# Substitutions in an antibody Fv designed against glycine cleavage H-protein

The target was glycine cleavage H-protein from Lactobacillaceae: MDNEMSYFWQEKLANGHTRIGLNDTGRQETGDIAFIDFPDNLKRLQIGQTLLSLESDKTVLELPAPITGELVQINPRLKTHPADLNSSDPAKNWIAEVK

The starting Fv, with its heavy chain (HC) and light chain (LC) each numbered sequentially, was: VH: QVQLTESGPGLVAPSQSLSITCTVSGFSLAGSTMHWVRQPPGKGLEWLVVISPRDKELYNSALKSRLSISKDNSKSQVFLKMNSLQTDDTAMYYCARLMPPHYWGQGTTLTVSS VL: DIELTQSPATLSVTPGDSVSLSCRASQSVYIFLHWYQQKSHESPRLLIKYASTLESGIPSRFSGSGSGTDFTLSINSVETEDFGMYFCQQVVYHPGTFGGGTKLEIK

Modelled complex:
Amino acid sequence: MDNEMSYFWQEKLANGHTRIGLNDTGRQETGDIAFIDFPDNLKRLQIGQTLLSLESDKTVLELPAPITGELVQINPRLKTHPADLNSSDPAKNWIAEVK
Amino acid sequence: QVQLTESGPGLVAPSQSLSITCTVSGFSLAGSTMHWVRQPPGKGLEWLVVISPRDKELYNSALKSRLSISKDNSKSQVFLKMNSLQTDDTAMYYCARLMPPHYWGQGTTLTVSS
Amino acid sequence: DIELTQSPATLSVTPGDSVSLSCRASQSVYIFLHWYQQKSHESPRLLIKYASTLESGIPSRFSGSGSGTDFTLSINSVETEDFGMYFCQQVVYHPGTFGGGTKLEIK
């Protein structure tokens, strides 16, 4: 139960919000990401429900949300710069912020 | 309201080609990954092909030489073509969006018979 | 290609029994495994997504577990409407493959 849901890093921000992004395992398993999309009208994350879909050199994959919370924002660069998810820099590879 | 509707020829002779259309409504086809899956009578599900929003096409390797997929986003349609039909291609053919919540069409039956 | 092996092929039970259905992948699919129910003449119905997440509207007597290569669908106290076919599907590698199915039938 504590293994596959660890594709993501999580960080509690000073304002109490939580950010999530891909960790090293998630980046290795997804490959070079060329396209990202989010469910229509996404307003709230629910643990285990689909967070996003992606297309990479390896696969077409849907990733589940690792946490439950009200969506504050999606990383605004991801739809136009999906390769940011492949970066090891958390300022680039973050996906969503929730409260 | 989401709807997926498959339409095809129903009955086809061996060695001919199949063309099936899936018409979608209630979601954006352009942003969706779409699948074709078939089910021979009394048997399990066999995945055929996927097309991604960036038109990446991935095929069942056993059938790759006979399959093609395409789409027309402006008509909200996905197309499956299969060449060199044999009697064991007789099946229910489904189009599907396999991102939860999943959406499956009702399917269309293809019978390949001489 | 990833093979999914479902066992048993047929499971005969009496309503009220609790059962477990197995799906084994030929290589790790992590948590990217879904379970479907299919009744005669119907499209597949998603039950469990991502190995263990219950789909909305599915009764809580259904549950899923496992990761990697070994997955289990459990039905606690089978009801008469539960008889039918059950399929697993891996959705991480292409071609996205289905298992051969387990038929749940009345004893």

Nothing was measured in the lab; all structures and effects on binding were computed predictions.

## 1. HC Gly31Ser + LC Tyr30Phe

HC Gly31 in CDR-H1 grazed target Asp37, while LC Tyr30 in CDR-L1 lay against target Tyr7 and hydrogen-bonded to Glu29. The change seemed to do nothing for predicted binding, so the starting design remained the parent, the best design so far. HC Ser31 found no lasting contact. LC Phe30 lost the hydrogen bond, but its packing against target Ser6, Tyr7 and Thr25 may have compensated.

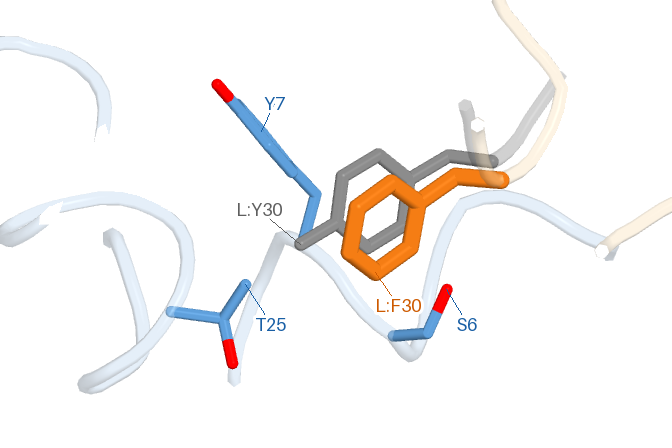
LC Tyr30Phe, with the old binder overlaid on the new pose: old side chain gray, new one orange, and target Ser6, Tyr7 and Thr25 blue. Only one of the repeated predictions is pictured each time, with dashes for its possible hydrogen bonds; the text follows the consensus of the predictions, so the two can differ.

## 2. HC Leu58Gly

HC Leu58 in CDR-H2 only brushed target Val60. The variant was predicted to bind less strongly than the parent and was dropped. It could not be placed reliably on the target. Glycine may have removed useful hydrophobic surface or loosened the loop.

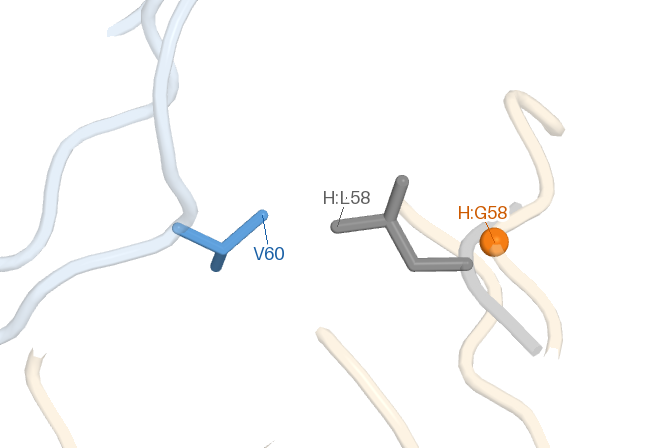
HC Leu58Gly overlaid on the parent's pose, with target Val60.

## 3. HC Leu98Arg + LC Tyr50Ser

HC Leu98 in CDR-H3 just reached target Glu62. LC Tyr50 in CDR-L2 hydrogen-bonded to target Thr50 and Glu62 and rested on Pro64. Carrying both substitutions, the binder was essentially unchanged in modelled binding, and the parent stayed. HC Arg98 formed a salt bridge with target Glu62, while LC Ser50 kept only the Pro64 contact. The new charge pair plausibly offset the lost hydrogen bonds.

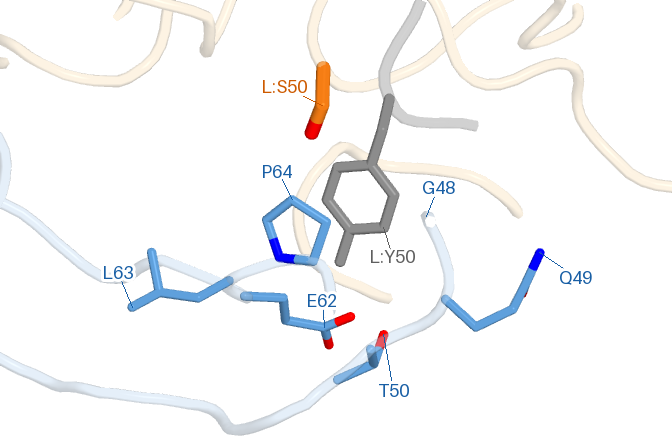
LC Tyr50Ser near target Thr50, Glu62 and Pro64.

## 4. HC His102Tyr + LC Phe32Met

HC His102 in CDR-H3 had no persistent target contact, whereas LC Phe32 in CDR-L1 sat against target Tyr7, Leu61, Leu63 and Pro64. Relative to the parent, the pair made the predicted interaction much stronger, and this variant became the parent.

HC Tyr102 also lacked a steady partner, and LC Met32 touched only target Pro64. Elsewhere, HC Leu58 settled onto target Val60, and LC Val92 lost a backbone hydrogen bond to target Thr59. These contacts did not explain so large a gain, and neither substitution could be credited alone.

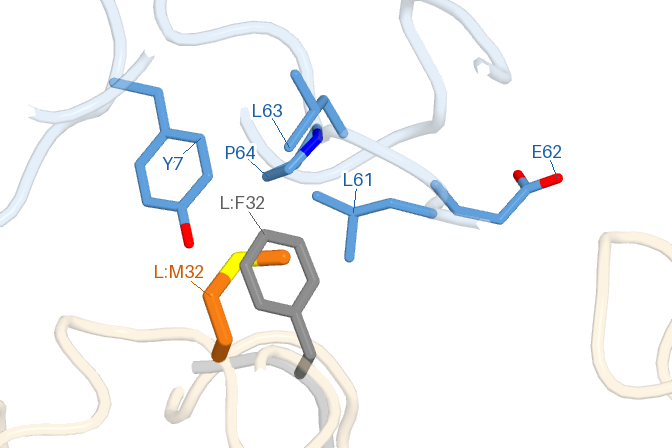
LC Phe32Met near target Tyr7, Leu61, Leu63 and Pro64.

## 5. LC Met32Tyr

LC Met32 leaned on target Pro64. After the substitution, the binder was expected to bind more loosely, so methionine stayed. LC Tyr32 reached target Tyr7, Leu63 and Pro64, and HC Tyr102 and LC Tyr50 gained hydrogen bonds to target Glu62. The extra contacts did not account for the decline; perhaps flexible methionine fitted this hydrophobic patch better than a rigid ring.

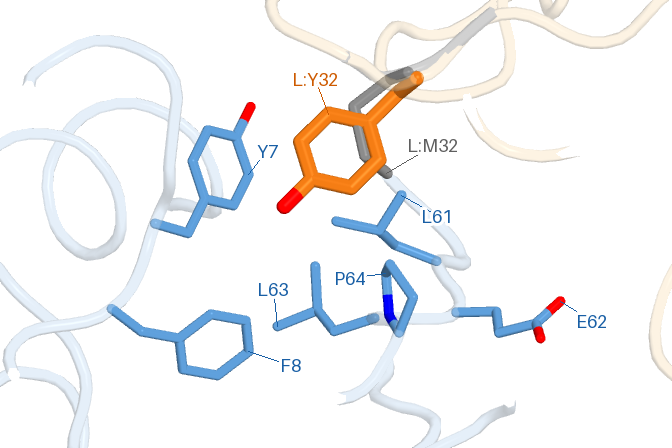
LC Met32Tyr near target Tyr7, Leu63 and Pro64.

## 6. LC Tyr50Thr

In this parent, LC Tyr50 hydrogen-bonded to the backbone of target Glu62 and covered Pro64. The change seemed to hurt predicted binding badly and was discarded. LC Thr50 kept only the Pro64 contact, and HC Arg54 lost its backbone hydrogen bond to target Glu55. Threonine was probably too short to put its hydroxyl where tyrosine's had been.

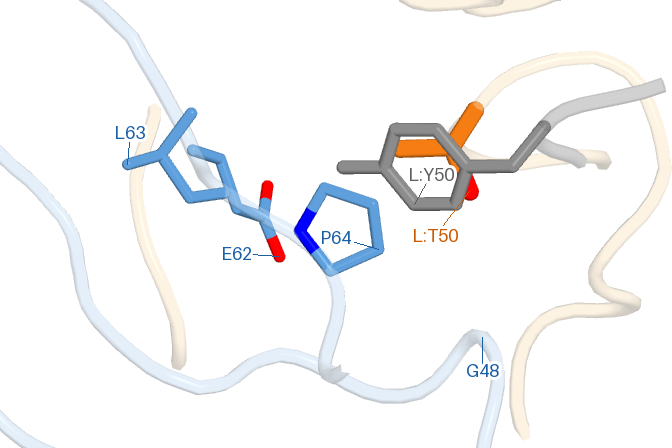
LC Tyr50Thr near target Gly48, Glu62 and Pro64.

## 7. LC Tyr50Asn + LC Val92Asn

LC Tyr50 contacted target Glu62 and Pro64, and LC Val92 in CDR-L3 skimmed target Tyr7, Thr59 and Leu61. The variant was computed to bind about as strongly as the parent, which was retained. LC Asn50 still met target Pro64 but hydrogen-bonded to the Gly48 backbone, while LC Asn92 hydrogen-bonded to target Tyr7. These new bonds may together have made up for the missing tyrosine.

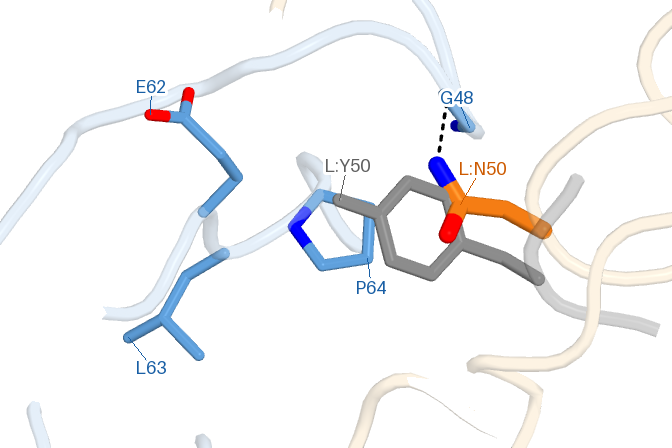
LC Tyr50Asn near target Gly48, Glu62 and Pro64.

## 8. HC Thr33Gln + HC Met99Val

HC Thr33 in CDR-H1 lightly touched target Val60, and HC Met99 in CDR-H3 lay along target Glu62. With both substitutions, the binder was impaired in predicted binding, and neither was kept. The new residues packed against the same partners, but LC Tyr50 lost its bond to the target Glu62 backbone and contacted Gly48. That indirect disturbance may have been the cost.

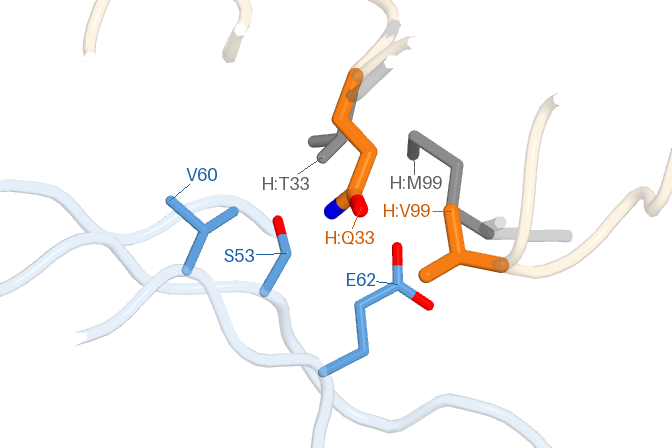
HC Thr33Gln + HC Met99Val near target Ser53, Val60 and Glu62.

## 9. HC Leu58Asn + LC Lys49Leu

HC Leu58 rested on target Thr59 and Val60, and framework residue LC Lys49 hydrogen-bonded to target Gln49. The pair made the modelled interaction far weaker than the parent's and was rejected. No dependable pose emerged. Losing the hydrophobic contact, the hydrogen-bond donor or both could have been responsible.

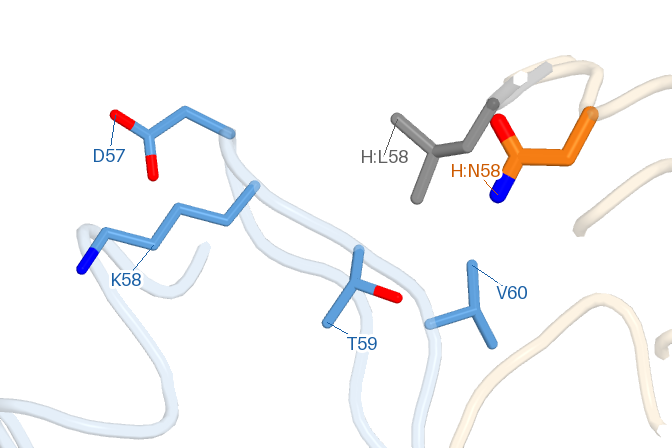
HC Leu58Asn with target Asp57, Lys58, Thr59 and Val60.

## 10. HC Leu58Phe

Here HC Leu58, against target Thr59 and Val60, was replaced alone. Afterwards the binder was expected to bind tighter, and it became the parent. HC Phe58 spanned target Asp57, Lys58, Thr59 and Val60, and LC His94 gained a hydrogen bond to the target Val60 backbone. The broad ring probably covered this junction of loop and strand more fully than leucine.

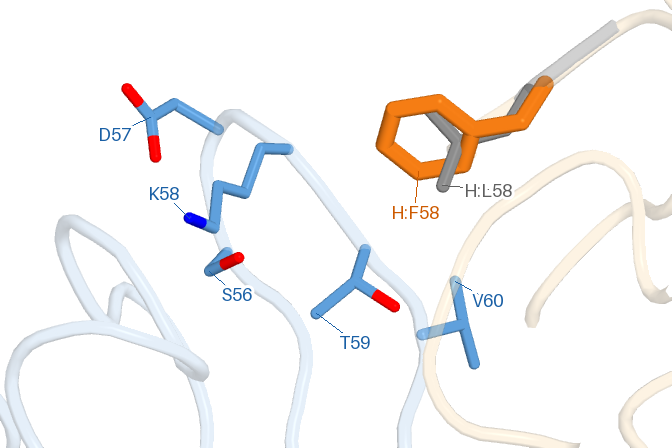
HC Leu58Phe with target Asp57, Lys58, Thr59 and Val60.

## 11. HC Arg54Val + LC Tyr30Leu

HC Arg54 in CDR-H2 lay across target Phe35 and Glu55, its backbone hydrogen-bonding to the latter. LC Tyr30 touched target Met5, Tyr7 and Thr25 and hydrogen-bonded to Glu29. The change appeared to harm predicted binding severely and was dropped. The binding geometry became uncertain. Both replacements were shorter and nonpolar, so lost reach or polarity at either site might have mattered.

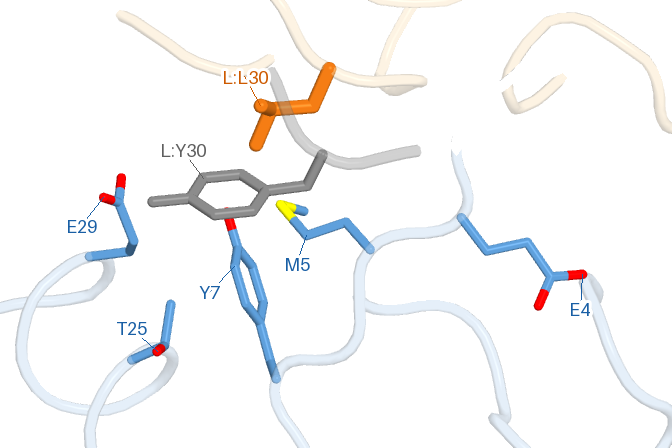
LC Tyr30Leu with target Met5, Tyr7, Thr25 and Glu29.

## 12. HC Phe58Gly + LC Thr53Ser

HC Phe58 covered target Asp57 through Val60, and LC Thr53 in CDR-L2 touched target Gly48. The variant was predicted to bind far less strongly than the parent, which stayed. No trustworthy complex was obtained. Removing the ring was the likelier cause, since glycine alone at HC position 58 had already been unfavorable.

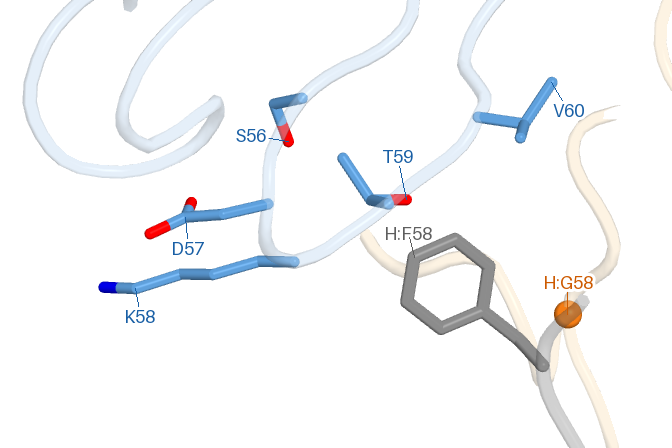
HC Phe58Gly with target Asp57, Lys58, Thr59 and Val60.

## 13. HC Arg54Phe

HC Arg54, lying over target Phe35 and Glu55, was now changed by itself. Carrying phenylalanine, the binder was greatly impaired in computed binding, so arginine stayed. The pose was too uncertain to read contacts from. Despite the nearby target ring, this site may have needed a flexible, positive side chain beside the acidic Glu55.

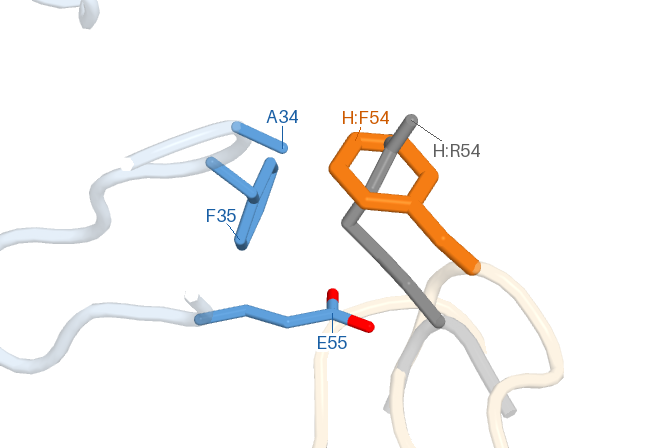
HC Arg54Phe with target Ala34, Phe35 and Glu55.

## 14. LC Tyr50Gln

LC Tyr50 still bonded to the target Glu62 backbone and sat on Pro64. Relative to the parent, glutamine made the predicted interaction weaker and was not kept. LC Gln50 retained only the Pro64 contact, while target Glu55 lost its hydrogen bond with HC Arg54 and its packing with HC Lys56. A flexible amide apparently could not replace a hydroxyl held in place by a ring.

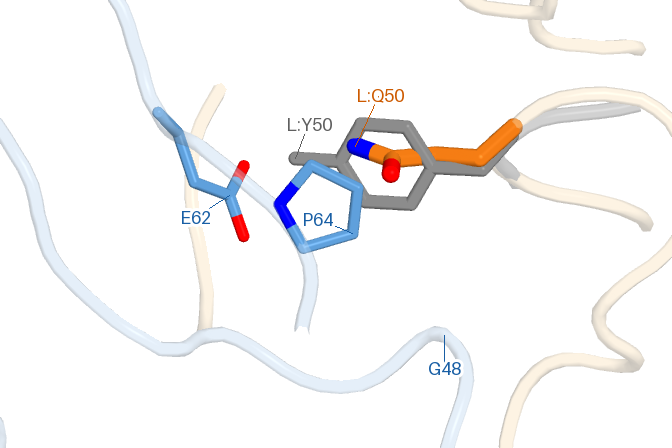
LC Tyr50Gln near target Gly48, Glu62 and Pro64.

## 15. HC Thr33Val + HC Lys56His

HC Thr33 packed against target Val60, and HC Lys56 in CDR-H2 against target Glu55. After these substitutions, looser binding was predicted, and the parent stood. HC Val33 kept its contact and HC His56 hydrogen-bonded to target Glu55, so the contacts offered no clear explanation. Losing positive charge beside an acidic surface was one possibility.

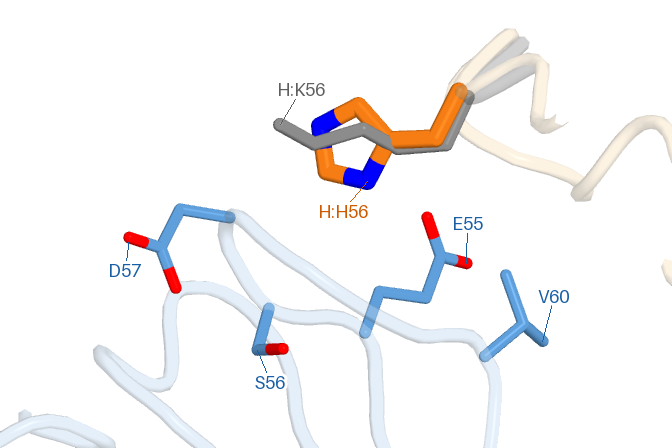
HC Lys56His near target Glu55, Ser56 and Asp57.

## 16. HC Pro53Lys + HC Pro100Ser

HC Pro53 in CDR-H2 made glancing contact with target Glu55, as did HC Pro100 in CDR-H3 with target Thr50 and Glu62. The change seemed to help modelled binding, and the variant became the parent.

HC Lys53 lay against target Phe35 and formed a salt bridge with Asp37. The HC Ser100 backbone hydrogen-bonded to target Glu62, and HC Met99 gained packing against target Val60 and Leu61. Either substitution could have contributed: lysine brought reach and a complementary charge, while serine supplied the backbone NH that proline lacks.

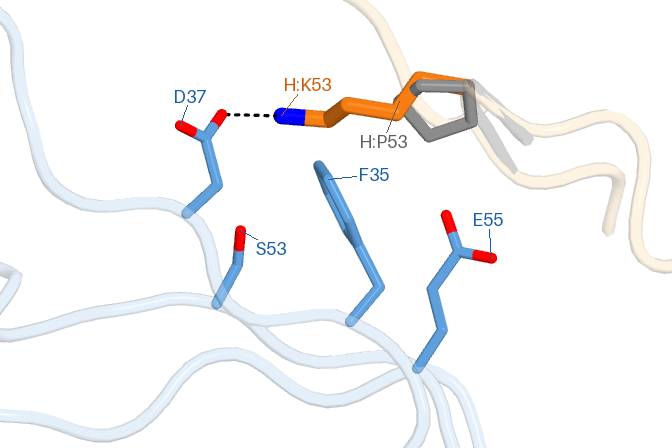
HC Pro53Lys near target Phe35, Asp37 and Glu55.

## 17. HC Arg54Lys

Besides contacting target Phe35 and Glu55, HC Arg54 now hydrogen-bonded to the target Ala34 backbone. The variant was predicted to bind about as strongly as the parent, so arginine remained. HC Lys54 lost the Ala34 bond but kept the other contacts, while HC Lys53 gained hydrogen bonds and HC Met99 lost packing. Set against valine and phenylalanine, this suggested that length and charge mattered more than the guanidinium group itself.

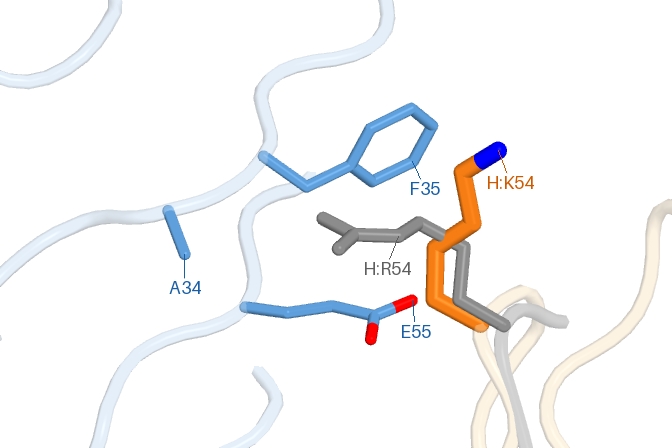
HC Arg54Lys with target Ala34, Phe35 and Glu55.

## 18. HC Phe58Trp

HC Phe58 lay over target Asp57 through Val60. Tryptophan made the computed interaction neither stronger nor weaker and was not adopted. HC Trp58 covered target Lys58 through Val60 and hydrogen-bonded to the Lys58 backbone, but no longer met Asp57. Phenylalanine apparently already supplied enough aromatic surface.

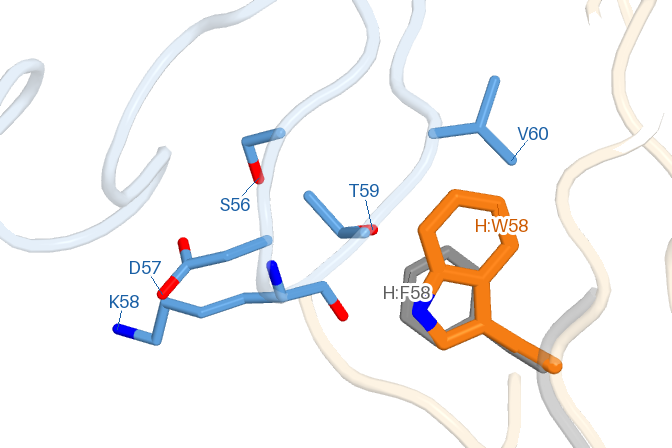
HC Phe58Trp with target Asp57, Lys58, Thr59 and Val60.

## The best design and what the predictions favored

Variant 16 was best overall, with far better predicted binding than the start. It carried HC Pro53Lys + HC Leu58Phe + HC Pro100Ser + HC His102Tyr + LC Phe32Met.

Its sequence was: VH: QVQLTESGPGLVAPSQSLSITCTVSGFSLAGSTMHWVRQPPGKGLEWLVVISKRDKEFYNSALKSRLSISKDNSKSQVFLKMNSLQTDDTAMYYCARLMSPYYWGQGTTLTVSS VL: DIELTQSPATLSVTPGDSVSLSCRASQSVYIMLHWYQQKSHESPRLLIKYASTLESGIPSRFSGSGSGTDFTLSINSVETEDFGMYFCQQVVYHPGTFGGGTKLEIK

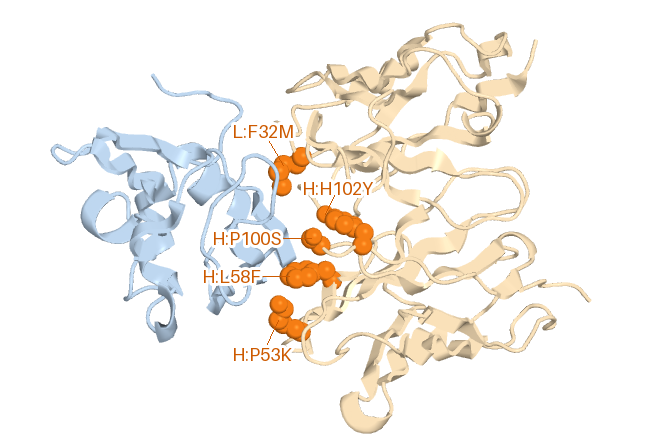
The whole final complex, with the target pale blue, the binder pale orange and side chains differing from the start as orange spheres.

In CDR-H2, the predictions favored an aromatic residue at HC 58 over target Lys58 through Val60, and arginine or lysine at HC 54 beside target Phe35 and Glu55. They also favored HC Lys53, facing target Asp37, and HC Ser100, facing target Glu62, though these were only tested together.

Around target Glu62 and Pro64, the preferred set was LC Tyr50, flexible LC Met32, HC Met99 and HC Tyr102, the last two never varied alone. LC Tyr30 covered the patch around target Tyr7, where phenylalanine also appeared acceptable.

The predictions argued against glycine at HC 58, hydrophobic replacements at HC 54 and tyrosine at LC 32. They also disfavored smaller polar residues at LC 50, which broke even only when a second substitution added a polar contact elsewhere.